# Shaping a minibinder against an IrrE N-terminal-like domain

An arginine on a loop stood out at this site on the target, an IrrE N-terminal-like domain-containing protein. The starting design, a 76-residue minibinder, wrapped the end of its second helix around that arginine, laid its third helix across the target's strands and paired its C-terminal strand with them. All structures and effects on binding here were computed, and experiments would be needed to confirm them.

Target sequence: MIDALIAEAEARGFNVRWHRGGPKAAWIPTRNIVTVRVGMDDATTLCALAHELGHAHYGDPPGHHGAHELRADRFAARLLVSPAEYAAAEALYGPQLSLIAHELGVTVKVLKTWITLYERTAA

Starting binder: MISIEEFIKKFEKVKEKIKKKYGKKNIELDFSDDDEDAVIALFIKFFEGLEEDELDDEIFDLLLELMEDKGLINAI

A model of the two together, with the target as the first chain:
């Protein structure tokens, strides 16, 4: 999953790098770099990468802006969680979010973001 | 966020490291600490001008730390 996401980012013209120490991940607009810290578990790595790709997708300026952070979280959720896979995991585990997130290979934060989005758009 | 004085000090250390490793490439830019916006603009020009082989892992980690400390990137 991570390798596929890197390939997609690079196909879109973003430079994906790895770094040691510091933040989990960062979007560096001046050189179109998305960078992710080494040594994290796969779900954290995947979700951090997807979040920064949200910033890259929207061309977000430097700094921490609440609306831009929410938009990046929503981008990651839409990218990483499919309704069909969620439904299957919920059927298996019930409404136990930590078990569902583990099954889907995402963080609980990303899963909660997705559930909020899905509830707002489901009719 | 670090002060502009701390930023300049760290930036100069990175410039010297690049100069020592790779010779005098795109590091001729001088700046005054009279205008923080001008210093930041010169840093951005410097960073944009680095060759891919000059942006090795060590240099990248140092520049990333500096940019985070000065609030020049989106980081989590």
């Amino acid at each position: 999953m991570i390798d596929a996401l890197i390939a997609e980012a690079e196909a879109r013209g973003f430079n994906v790098r790895w770094h040691r120490g510091g933040p989990k991940a960062a979007w560096i607009p001046t050189r179109n770099i998305v960078t992710v810290r080494v040594g994290m578990d796969d779900a954290t790595t995947l979700c951090a990468l997807a979040h920064e790709l949200g910033h890259a997708h929207y061309g977000d300026p430097p700094g921490h802006h609440g609306a831009h952070e929410l938009r990046a979280d929503r981008f990651a959720a839409r990218l990483l969680v499919s309704p069909a896979e969620y439904a299957a995991a919920e059927a298996l585990y019930g409404p136990q979010l930590s078990l569902i997130a583990h099954e889907l290979g995402v963080t609980v934060k990303v899963l909660k973001t997705w559930i909020t989005l899905y509830e707002r758009t489901a009719a | 966020m670090i002060s502009i004085e701390e930023f300049i000090k760290k930036f100069e250390k990175v410039k010297e490291k690049i100069k020592k490793k790779y010779g005098k490439k795109n590091i001729e830019l001088d700046f005054s600490d009279d205008d923080e916006d001008a210093v930041i603009a010169l840093f951005i020009k410097f960073f944009e001008g680095l060759e891919e082989d000059e942006l090795d892992d060590e240099i990248f980690d140092l520049l990333l730390e500096l940019m985070e400390d000065k609030g020049l990137i989106n980081a989590i």

## The arginine loop and the third helix

The first candidate, E52W with A75L, was a far poorer predicted binder than the start. Binder E52 had formed a salt bridge with target R31, while A75, in the terminal strand, lay against target P23. No reliable pose emerged, so lost charge pairing and a crowded strand both remained possible causes.

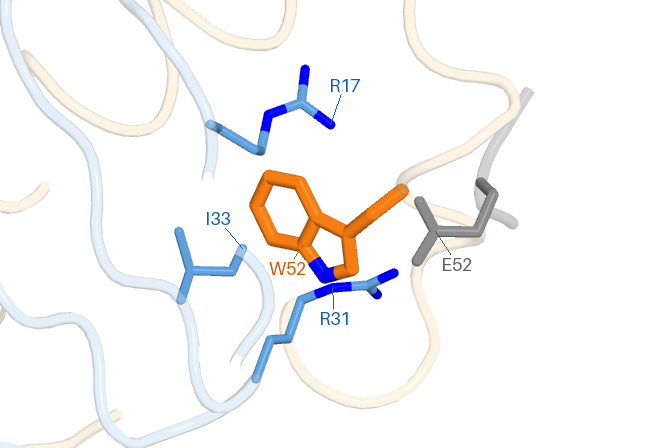
E52W overlaid on the earlier pose, with the old side chain gray, the new one orange and target R17, R31 and I33 blue. In every panel, a dashed line is a polar contact in that particular model; only those that persist from model to model count as bonds in the text.

F60W and D61E, in the third helix, came out far behind in the prediction. F60 had nestled among target R17, H19, I28, I33 and T35, and D61 had hydrogen-bonded to the backbone of target R20. Larger side chains may have spoiled either fit, but the binder could not be placed with confidence.

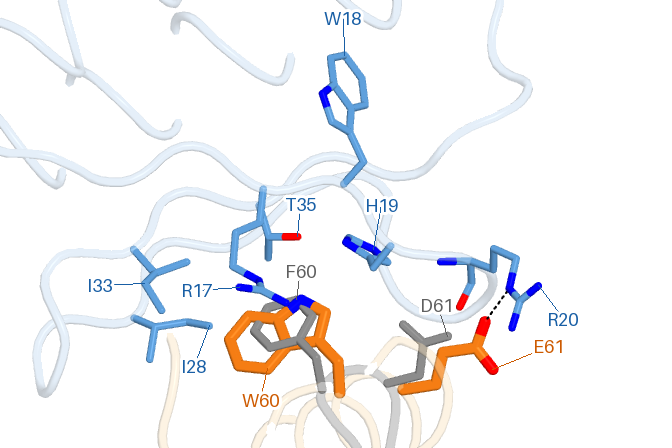
F60W and D61E beside target R17, H19, R20, I28, I33 and T35.

With I44S and E68K, predicted binding was much weaker. Binder I44 had only grazed target T30, and E68 had rested on target P23. Serine might have destabilized the second helix, or the charge reversal might have been unfavorable; without a dependable pose, neither idea could be checked.

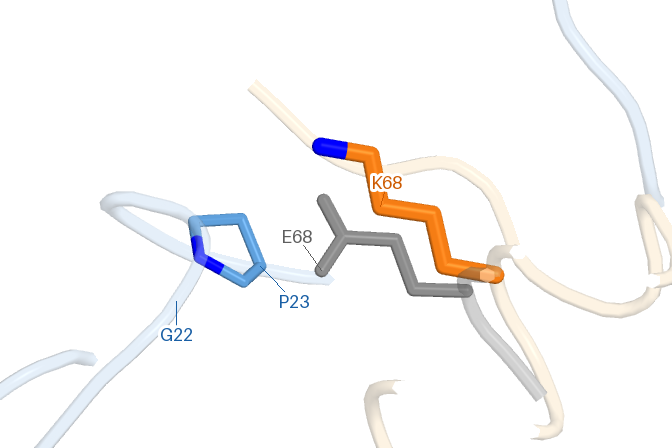
E68K near target G22 and P23.

E65M with G71D gave a better predicted binder and became the working design. On the third helix, M65 brushed target G22, where glutamate had made no lasting contact. In the following loop, D71 skimmed target G63 just as glycine had. Such light contacts did little to explain the gain.

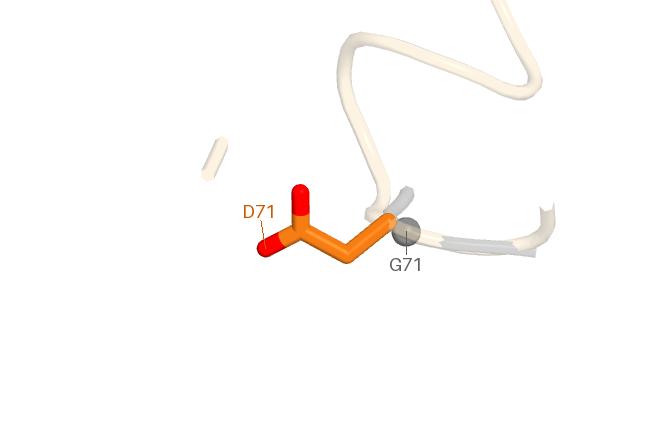
G71D, with no target residue near enough to be drawn.

## The terminal strand and its approach

The modelled interface deteriorated sharply with E48D, L55T and I76F. The backbones of binder E48 and L55 had hydrogen-bonded to target R31 and R17 respectively, and the terminal I76 had fitted against target A25, A48 and H51. No trustworthy pose remained to show which replacement had disturbed them.

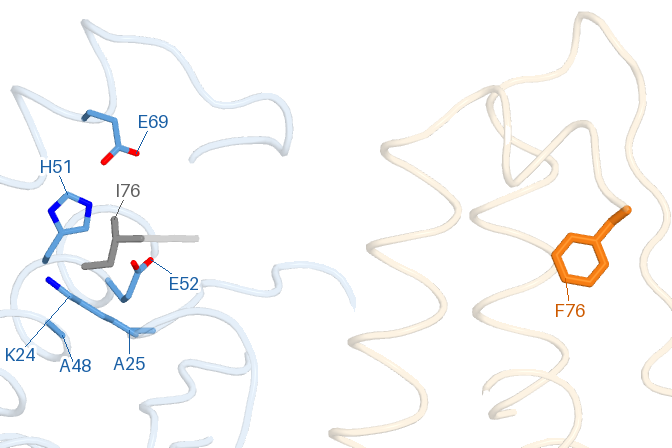
I76F overlaid on the earlier pose, among target K24, A25, A48 and H51.

M67L, E68Y and I73M together left predicted binding about the same and were not kept. The pose shifted, and binder positions 67 and 73 both let go of target I28. M73 moved to target P23 and Y68 covered target G22 and P23, perhaps offsetting the loss.

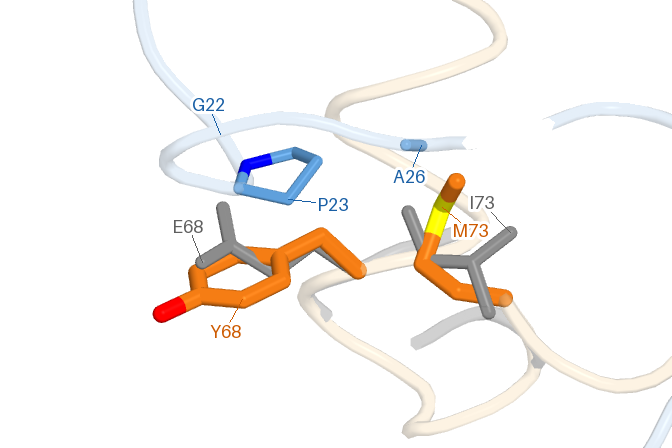
I73M and E68Y near target G22, P23 and A26, with the old binder overlaid on the new pose.

G49S with I73M was predicted to bind far more weakly. Binder position 49, in the second helix, lost its faint touch on target R31, and M73 traded target I28 for A26. In the shifted pose, hydrogen bonds from binder E48 to target R31 and binder N74 to target W27 disappeared, suggesting that both ends of the interface had loosened.

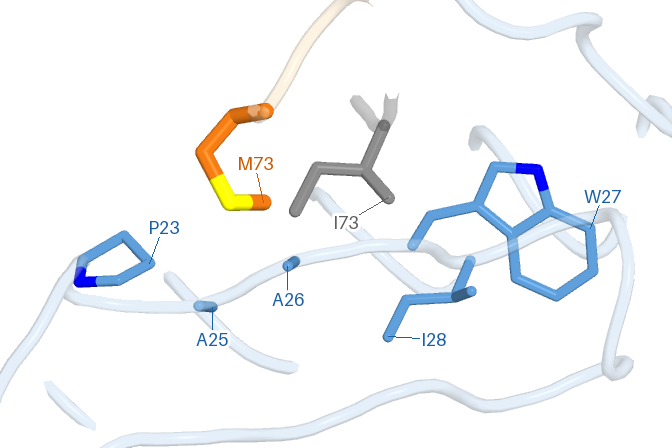
I73M among target P23, A26, W27 and I28.

L64V with E68Y came out behind in the prediction. The shorter V64, on the third helix, kept target H19 and P23 but no longer reached T35, while Y68 added target G22. Farther away, binder F47 left target T30 and binder E48 lost its bond to target R31, which may have been the real cost.

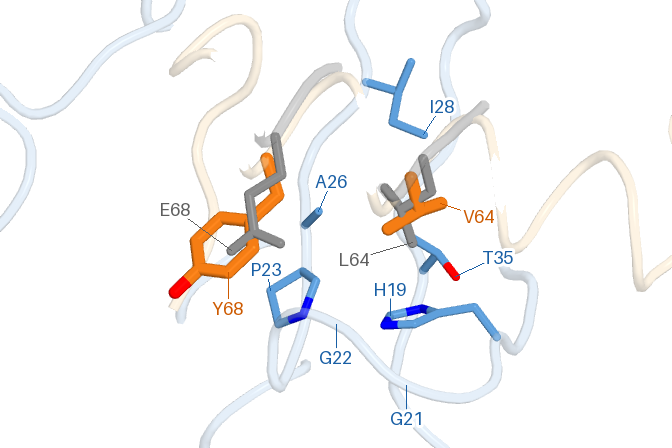
L64V and E68Y facing target H19, G22, P23 and T35.

L64V with D69E came out ahead in the prediction, and both were carried forward. V64 again gave up target T35, and binder position 69 had no steady partner before or after. As in the previous candidate, binder D61 gained target R20 and I73 gained target A26. This time D61 also met target H19 and the arginine loop contacts survived, a plausible reason for the difference.

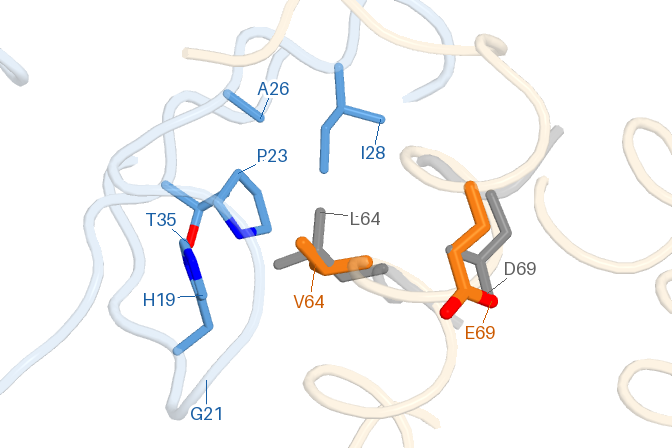
L64V and D69E, with target H19, P23, A26 and T35.

Adding E68Y and I73M made no real difference to predicted binding, so the working design stood. Y68 gained target G22, and M73 reached target P23 while retaining A26 and I28. Those additions may have been cancelled by binder D61 leaving target H19 and I76 losing its packing against target A25.

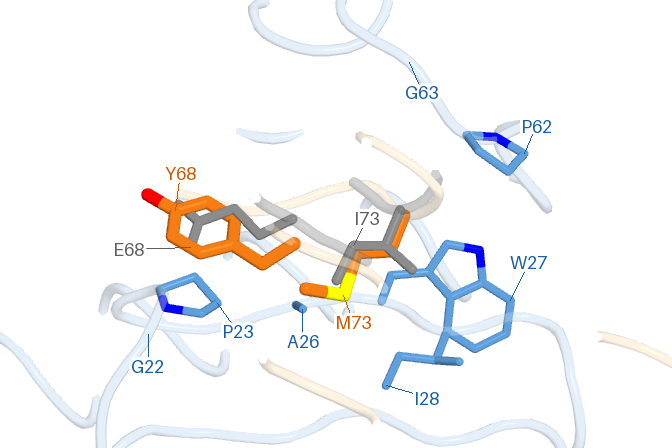
I73M and E68Y beside target G22, P23, A26 and I28.

I18V with I73A made a much poorer predicted binder. Position 18, in the binder's first helix, had no stable target contact either way. A73 scarcely reached target A26 and lost I28, and neighboring binder N74 lost its backbone pairing and packing with target W27. A large hydrophobic residue at 73 probably helped seat the strand, though I18V could also have contributed.

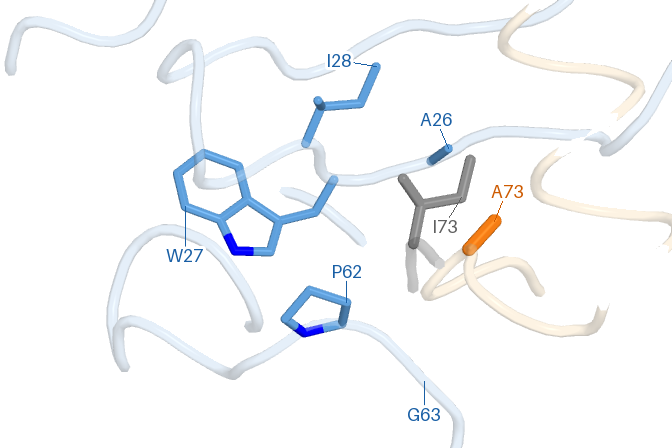
I73A near target A26, W27 and I28.

## The two flanking target loops

The modelled interface improved with L29V, E48K and E68W, and all three entered the working design. Binder position 29 stayed out of contact, and K48 kept glutamate's contact with target T30 and its backbone bond to R31. W68 extended from target P23 onto G22. Glycine and proline offer a good resting surface for an aromatic ring, but the gain could not be assigned to tryptophan alone.

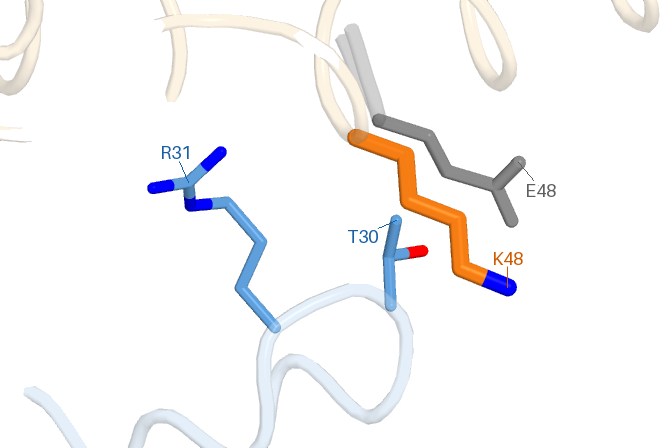
E48K beside target T30 and R31.

I44F, W68V and A75F finished about level in the prediction and were set aside. F44 settled against target T30 and F75 added target A26, whereas V68 gave up target G22. Binder V64, I73 and N74 also lost some packing, so the new rings seemed to redistribute contact with no net benefit.

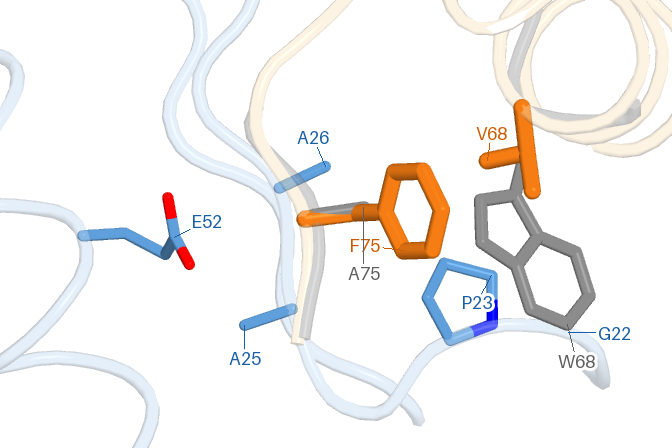
A75F and W68V near target G22, P23 and A26.

## The binder's C terminus

Predicted binding was weaker with K48Q and I76N. Q48 preserved lysine's contacts, although binder F47 slipped off target T30. N76 still paired with the backbone of target K24 and A25 and touched H51, but lost the packing against target A25 and A48. A polar amide was probably a poor match for those alanine methyl groups.

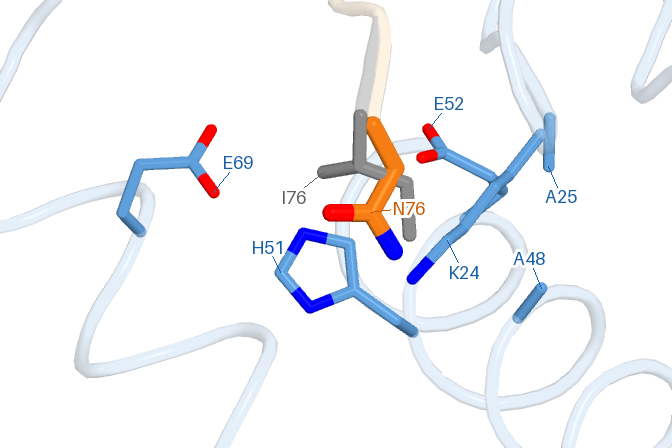
I76N among target K24, A25, A48 and H51.

N74Y with I76Y also gave a poorer predicted binder. Both tyrosines kept the strand pairing. Y74 spread onto target D60 and H68, gaining a hydrogen bond to H68 but losing the one to G63, and Y76 added packing against target K24. The wider contact did not explain the decline; the rings may have fitted less comfortably than the smaller originals.

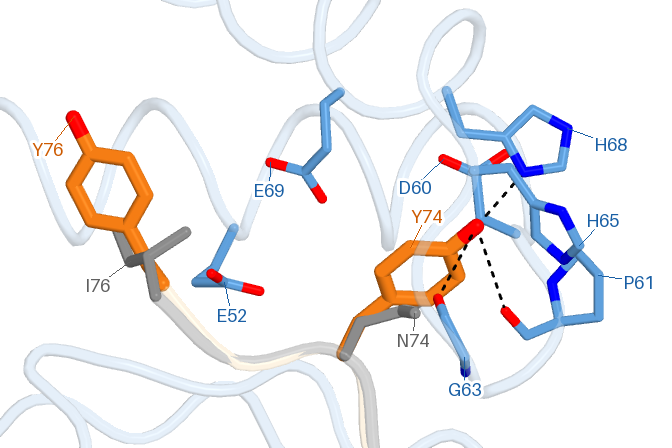
N74Y and I76Y, with target D60, P61, G63 and H68.

## The aromatic contacts of the helices

F47E with I73M fell far behind in the prediction. F47 had covered target I28, T30 and R31. Glutamate formed a salt bridge with R31 but abandoned the other two, and the backbone bonds from binder K48 and L50 to R31 vanished. M73 kept isoleucine's contacts and added others, so losing the phenyl ring was the likelier cause, though it was not tested alone.

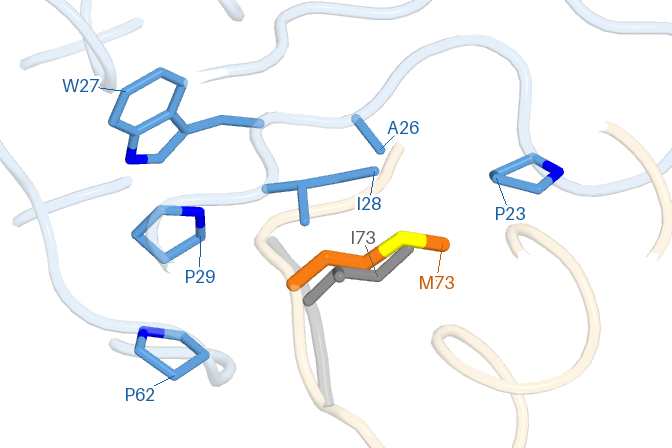
I73M beside target P23, A26, I28 and P62.

K13E with W68Y left predicted binding essentially unchanged and was not adopted. Binder position 13 made no persistent target contact, and tyrosine covered target G22 and P23 as tryptophan had, suggesting that either ring could serve there.

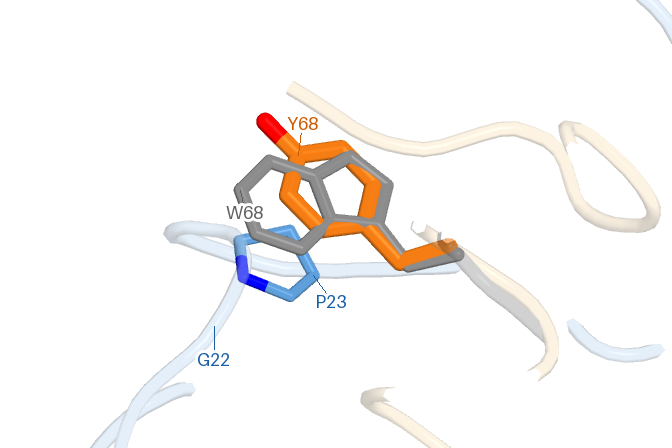
W68Y against target G22 and P23.

## The whole interface

The best design carried L29V, E48K, L64V, E65M, E68W, D69E and G71D. It was a far better predicted binder than the start, with a confidently modelled interface.

Final binder: MISIEEFIKKFEKVKEKIKKKYGKKNIEVDFSDDDEDAVIALFIKFFKGLEEDELDDEIFDLLVMLMWEKDLINAI

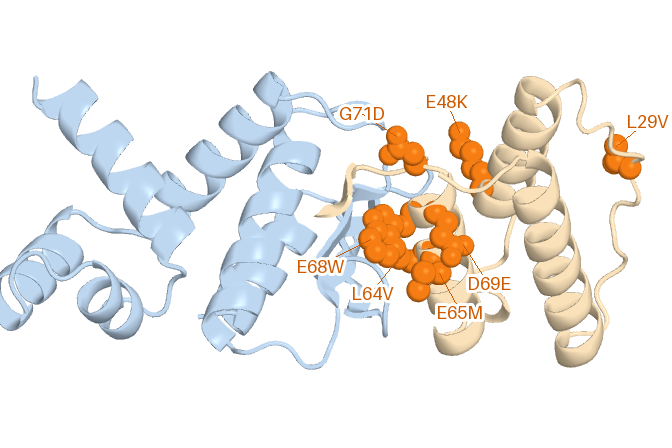
The final complex, with the target pale blue, the binder pale orange and side chains that differ from the start as orange spheres.

The predictions favored hydrophobic cover for target I28, supplied by binder F47, F60, M67 and I73, bordered by acidic side chains: binder E52, D57 and D61 paired with target R31, R17 and R20 respectively. They also favored keeping the backbone of binder positions 47, 48 and 50 bonded to target R31. Near target G22 and P23, the best design used valine at 64, methionine at 65 and a ring at 68, although a ring did not guarantee a gain.

In the terminal strand, the preference was for intact backbone pairing with target K24, A25 and W27, a compact hydrogen-bonding N74 and an aliphatic I76. Since replacements always came in groups, the warnings are inferences: the predictions argued against a charge at 47, tryptophan at 52 or 60, a very small residue at 73, tyrosine at 74, and polar or aromatic side chains at 76.